Interviewer: How does this 93-residue minibinder sit on its target, UPF0178 protein CC_1215 from Caulobacter vibrioides?

Starting design: QRRKIKRKLKKALKKFEKDVDKIFKDHEKNGTSDKKLFRKLAKKMNKLLKFLRKHGVHVPAPNVDVDGAKFKKKDLRKAFKKFEKRVEKILNQ

Target: MVATLFIDADACPVKDEAYKVAARHGYKTFVVSNSWIRVPATPVIEQIVVDAGPDVADDWIAERCGPGDVVVTNDIPLADRVLKAGGAAVAPNGRVFSHDMIGSALASRSIGEHLRSMGEVTKGPAAFANADRSRFLQALDQLVVKAKRAAPR

A model of the two together, with the target as the first chain:
Amino acid sequence: MVATLFIDADACPVKDEAYKVAARHGYKTFVVSNSWIRVPATPVIEQIVVDAGPDVADDWIAERCGPGDVVVTNDIPLADRVLKAGGAAVAPNGRVFSHDMIGSALASRSIGEHLRSMGEVTKGPAAFANADRSRFLQALDQLVVKAKRAAPR
Amino acid sequence: QRRKIKRKLKKALKKFEKDVDKIFKDHEKNGTSDKKLFRKLAKKMNKLLKFLRKHGVHVPAPNVDVDGAKFKKKDLRKAFKKFEKRVEKILNQ
Repeated sequence: MVATLFIDADACPVKDEAYKVAARHGYKTFVVSNSWIRVPATPVIEQIVVDAGPDVADDWIAERCGPGDVVVTNDIPLADRVLKAGGAAVAPNGRVFSHDMIGSALASRSIGEHLRSMGEVTKGPAAFANADRSRFLQALDQLVVKAKRAAPR
Repeated sequence: QRRKIKRKLKKALKKFEKDVDKIFKDHEKNGTSDKKLFRKLAKKMNKLLKFLRKHGVHVPAPNVDVDGAKFKKKDLRKAFKKFEKRVEKILNQ
């Protein structure tokens, strides 16, 4: 069994950072996208092109992740599935998903609308900054170290 | 019916090959940007991969590392030819 990093490539500005961490820790990387994109030409990175659709990439990732694996995504439903499968999930801005955060969000059926009205909408489309890249790099590195301890042997 | 699907897939591959060759030739002649070249190639690649998936044919897409000011168009063209041969081999099975 090989510890694996999954990148939900839709709007992921930190792919290069993710590749660096995966290489440092010996992780295989799957880049999952609904279109053919540029990825490094190396055997430890594989591009998976799936059909466009709301759940296609999510299903592909969630069906294959487990303990020791890490997923990069902004998608709360995917992060929930990953955590339930024993994996770890982190957003491109460096925010690590937890059972408590996701459990609270999913328990409220209108949480997506509520988050847009309370805080996520008032932020607006914030530019992705260099501080976010550093935050993500550090968060992912720490998360992978932790995830390796959970990986089955 | 299987023979008809296989013929359609081979026809789509031949069209892909012709379209890719034209895109590379136009790029050489007209000097379009590397970004525009990749965009045109990606459109054709996505169309072919989608059609293949529709018919149960799953082929790894080529990885292309286009970094910085220069990429070698010769290497990109070779990667596309290798991919085309791989698809053709699968379709002849």

Designer: All structures and binding effects here are computed, not measured. The binder surrounds target W36 with F38, A42 and M45 from helix 2, F80 from helix 3, and loop residues P62 and V64. Binder N46 and N63 hydrogen-bond to the target's backbone, while R53 forms a salt bridge with target D51.

Interviewer: What do the loop mutations N63K and V64N do?

Designer: They are predicted to impair binding, so the start remains the running best. N63 bonded to the backbone of target P40 and I45, and V64 lay against target W36. Lysine may fit poorly, and asparagine offers less nonpolar surface, but the design has no reliable placement to inspect.

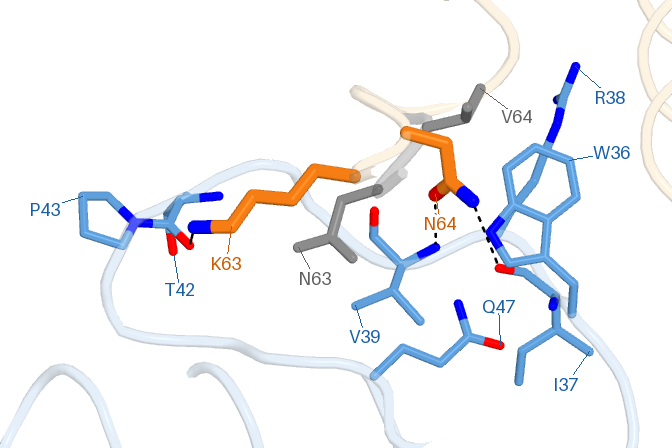
N63K and V64N near target W36 and V39, with old side chains gray, new ones orange and target residues blue. The close-ups each come from a single predicted structure, whose polar contacts are dashed; the description keeps to bonds found in a majority of the models.

Interviewer: And D34E with N46Q, in helix 2?

Designer: Predicted affinity is lower, and the pose is uncertain. Binder D34 had no stable contact, whereas N46 bonded to target W36's backbone. Glutamine's extra carbon may spoil that geometry.

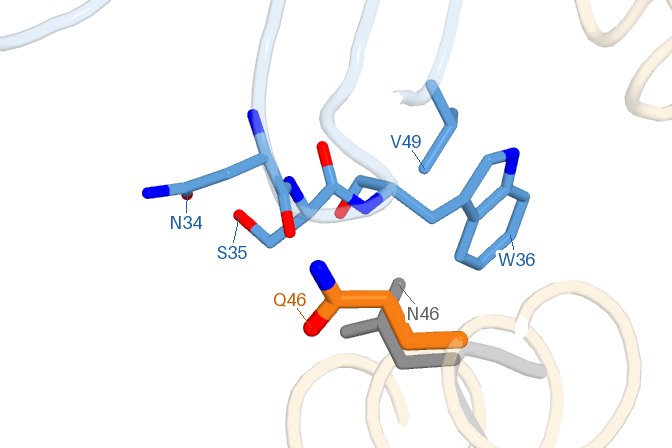
N46Q, overlaid on the earlier pose, near target S35 and W36.

Interviewer: What about P60S and V64A?

Designer: The pair is predicted to improve binding and becomes the running best. Serine's hydroxyl bonds to target E46, which proline did not engage. Alanine preserves valine's contact with target W36 and backbone bond to V39, so the new hydrogen bond is a plausible explanation.

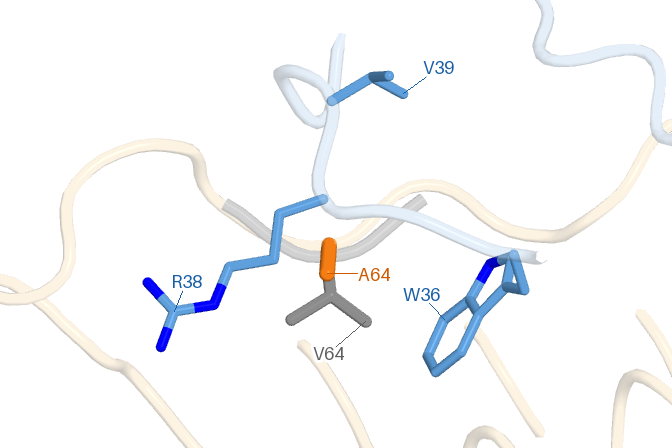
V64A beside target W36, R38 and V39.

Interviewer: How do M45W, N46D, L49M and F80E fare together?

Designer: That design is far less likely to bind, by the model, and has no dependable pose. Binder M45 and F80 enclosed target W36, with N46 against target S35 and L49 against V49. Added bulk and charge around the tryptophan may be responsible, though no mutation is isolated.

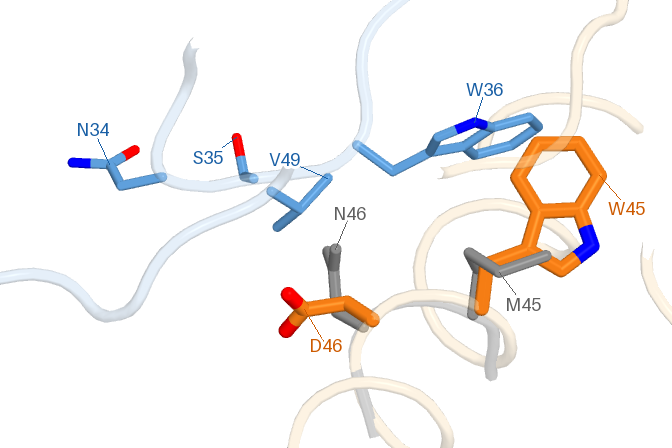
N46D and M45W, overlaid on the earlier pose, near target S35 and W36.

Interviewer: What happens with F38Y and A64Y?

Designer: They are predicted to weaken binding. Y64 reaches target R38 as well as W36, but Y38 gives up phenylalanine's contacts with target W36, I37 and R38. Its hydroxyl may be unwelcome there. Binder N63 also loses a bond to target T42's backbone.

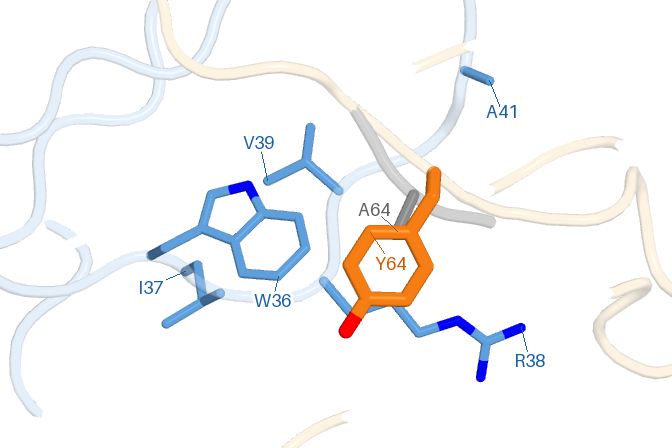
A64Y beside target W36, R38 and V39.

Interviewer: And A42G with R53S, in helix 2?

Designer: Predicted affinity is higher, and both carry forward. Glycine only grazes target W36, where alanine rested, and serine trades arginine's salt bridge with target D51 for a bond to its backbone. Binder K50 now engages target N34 and D51, and H58 meets target I48, which may outweigh the losses.

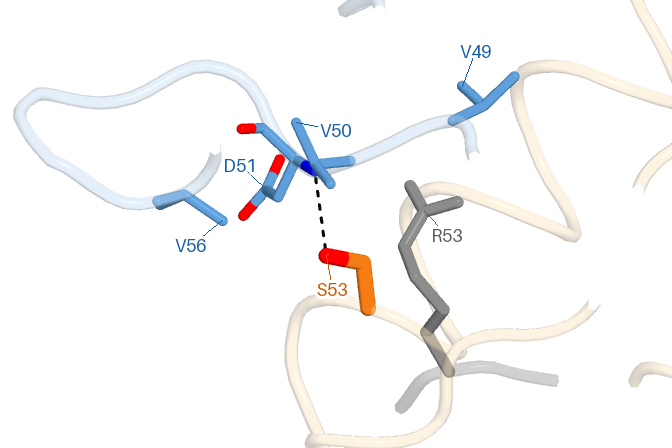
R53S beside target V49, V50 and D51.

Interviewer: What about A61S and F80R?

Designer: They are predicted to impair binding severely, leaving the pose unresolved. In the loop, A61 paired backbones with target Q47, while F80 touched target W36. Replacing that aromatic neighbor with a charge looks costly, although serine could contribute.

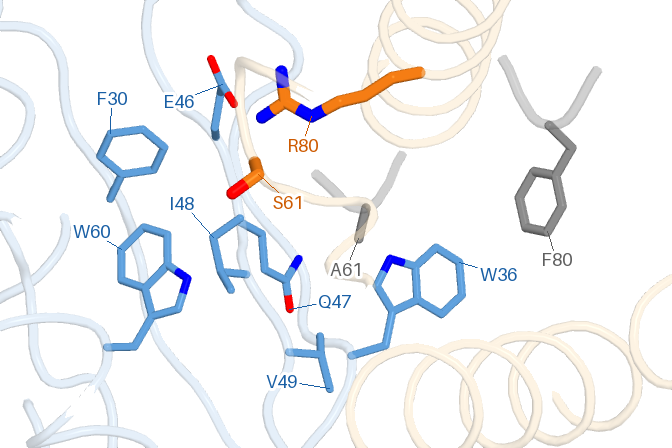
A61S and F80R, overlaid on the earlier pose, with target Q47 and W36.

Interviewer: How does F38Y do with N63G?

Designer: Predicted affinity is much lower. Neither new residue holds a contact. Tyrosine again abandons target W36 and R38, and glycine lacks the amide that reached the backbone of target P40 and I45.

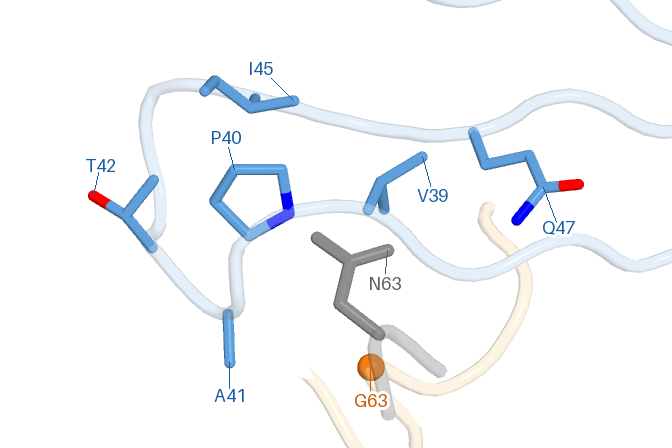
N63G near target P40, A41 and I45.

Interviewer: And F38M with S60D?

Designer: By the model, this design is much less likely to bind, and it cannot be placed with confidence. Methionine removes a ring from beside target W36 and R38. Aspartate puts a negative charge where serine bonded to target E46, inviting repulsion.

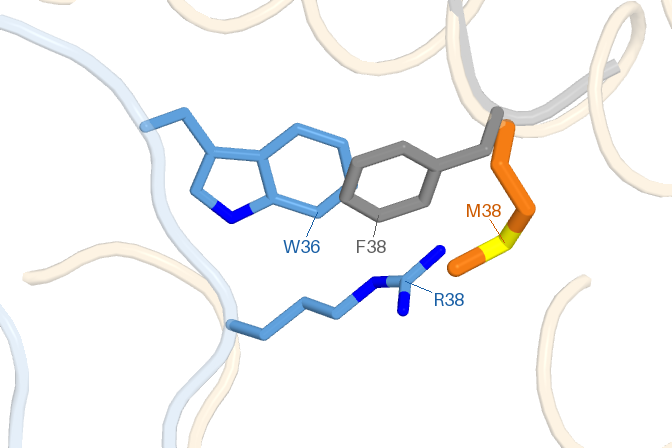
F38M, overlaid on the earlier pose, near target W36 and R38.

Interviewer: What do H58Y and V66E do in the loop?

Designer: They are predicted to strengthen binding, giving a new running best. Tyrosine keeps histidine's contacts with target I48 and W60 and adds V50, plausibly covering that hydrophobic patch better. E66 rests against target R38, where valine had no lasting contact in the preceding best design.

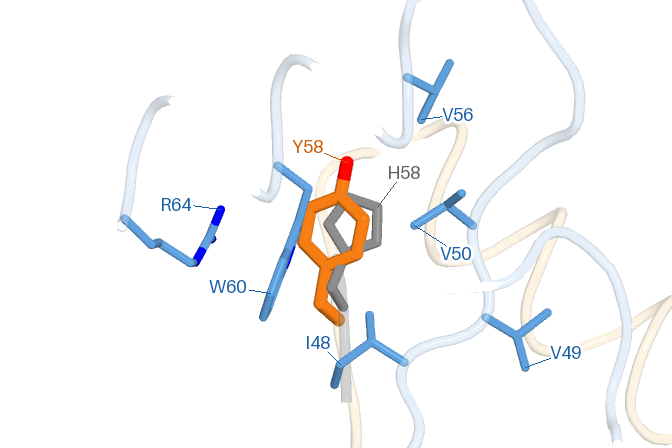
H58Y beside target I48, V50 and W60.

Interviewer: What about K50F and Y58E?

Designer: Predicted affinity is far lower, with no trustworthy pose. Phenylalanine cannot supply lysine's hydrogen bond to target N34's backbone, and glutamate seems ill suited to the nonpolar patch that tyrosine covered.

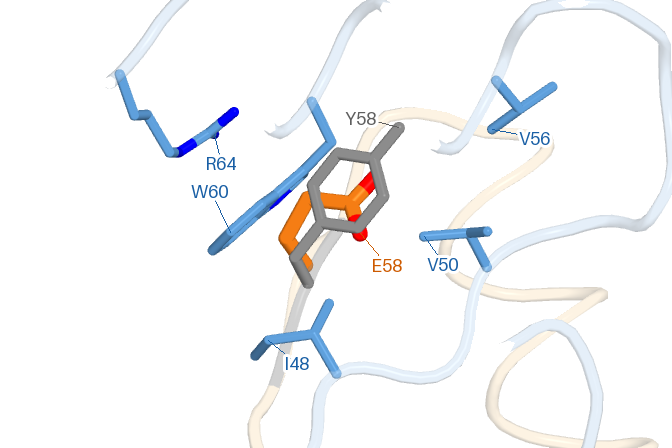
Y58E, overlaid on the earlier pose, near target I48, V50 and W60.

Interviewer: And N46D with D67S?

Designer: The pair is predicted to weaken binding greatly. The contacts explain little: D46 keeps asparagine's contacts with target S35 and W36, and loop residue S67 removes a like charge near target D16. Binder Y58 does lose touch with target I48.

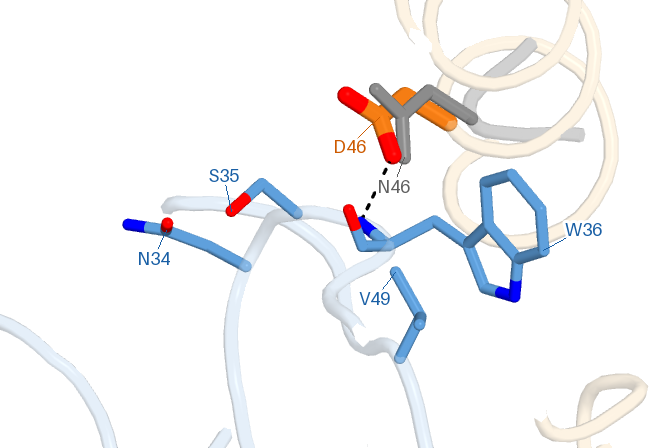
N46D beside target S35 and W36.

Interviewer: How do N46T and D65P fare?

Designer: This design is more likely to bind, by the model, and both mutations stay. Threonine still touches target S35 and bonds to W36's backbone. Proline loses aspartate's bond to target A41's backbone and just brushes R38. The contacts show no obvious gain, though proline may stiffen the loop.

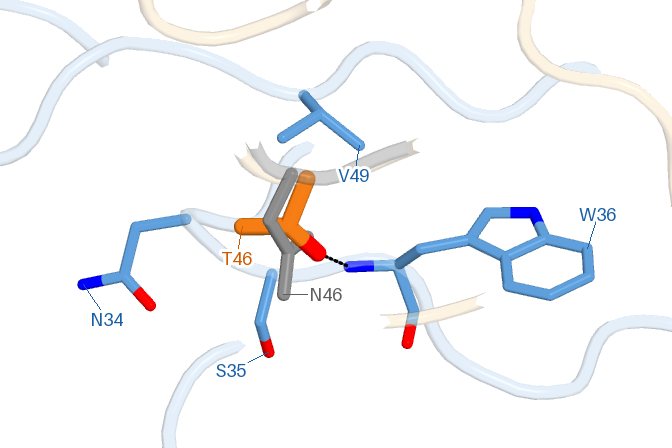
N46T beside target S35 and W36.

Interviewer: What happens with Y58F and N63E?

Designer: They are predicted to impair binding sharply, and no clear pose emerges. N63 bonded to the backbone of target P40, T42 and I45, and glutamate cannot donate hydrogen bonds as an amide does. That seems the likelier cause, but losing the hydroxyl of binder Y58, beside target I48 and W60, may matter too.

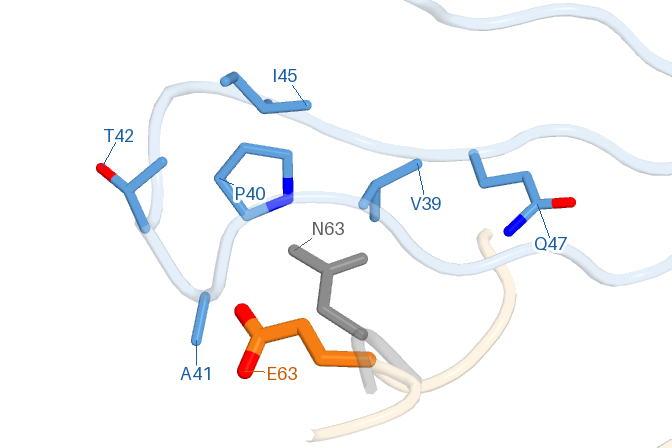
N63E near target P40, T42 and I45.

Interviewer: What about K22A, L49A, K50R and K54R?

Designer: Predicted affinity is higher, so all four carry forward. In helix 2, R50 keeps the bond to target N34 and adds one to S35. R54 forms a salt bridge with target D51, which lysine only skimmed. A49 still meets target V49, and position 22 in helix 1 makes no steady contact either way. The arginines' broad, bond-donating tips may explain the gain.

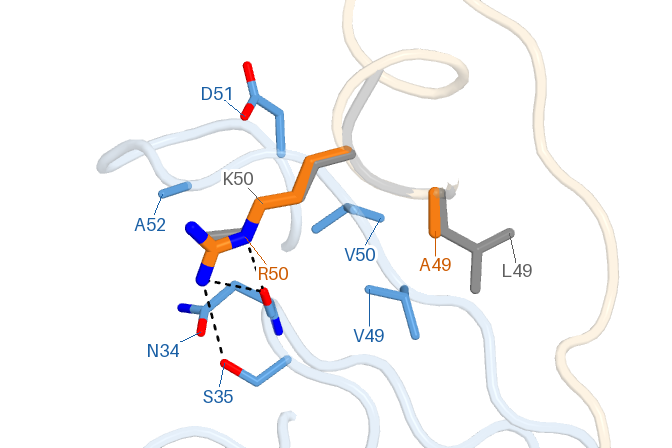
K50R and L49A near target N34, S35, V49 and D51.

Interviewer: And S60P with A64V?

Designer: Restoring these starting residues is predicted to weaken binding greatly. Proline loses the bond to target E46, and the binder shifts, with V64 leaving target W36 and V39 for I111. Binder R50, Y58 and N63 lose contacts too, suggesting that S60 and A64 together help seat the loop.

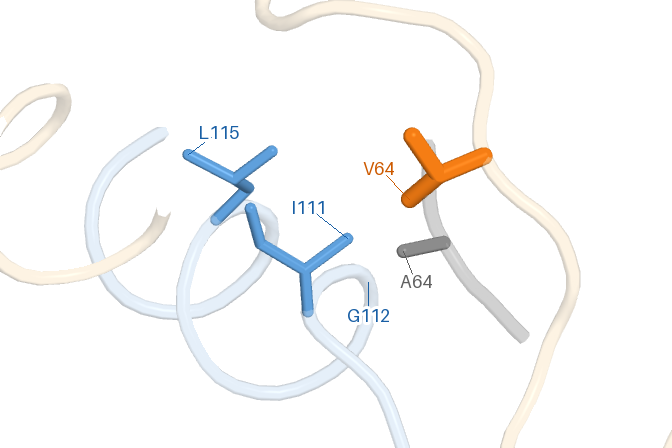
A64V, with the old binder overlaid on the new pose, near target I111, G112 and L115.

Interviewer: Which design is best overall?

Designer: The one completed by K22A, L49A, K50R and K54R. Its interface is confidently modelled, and its predicted affinity is far higher than the start's.

Final design: QRRKIKRKLKKALKKFEKDVDAIFKDHEKNGTSDKKLFRKLGKKMTKLARFLSRHGVYVSAPNAPEDGAKFKKKDLRKAFKKFEKRVEKILNQ

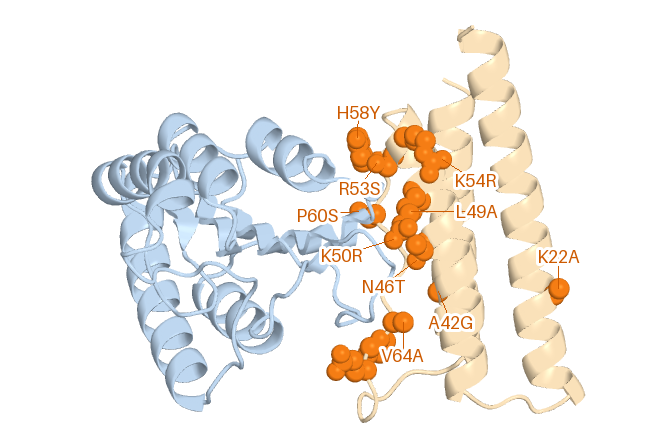
The final complex, with the target pale blue, the binder pale orange and side chains that differ from the start as orange spheres.

Interviewer: What does this target want from a binder?

Designer: Mutations came in groups, so individual preferences are inferences. The predictions favor nonpolar F38, M45 and F80 around target W36, and tyrosine at binder position 58 over target I48, V50 and W60.

In the loop, they favor serine at 60 for target E46, asparagine at 63 for the target's backbone, and small alanines at 61 and 64, pairing backbones with target Q47 and V39. Along helix 2, they favor a compact, neutral hydrogen-bonding residue at 46, with R50, S53 and R54 addressing the polar patch of target N34, S35 and D51.

They disfavor designs with a charge at binder position 63 or 80, an acid at 46, 58 or 60, or a replacement for F38.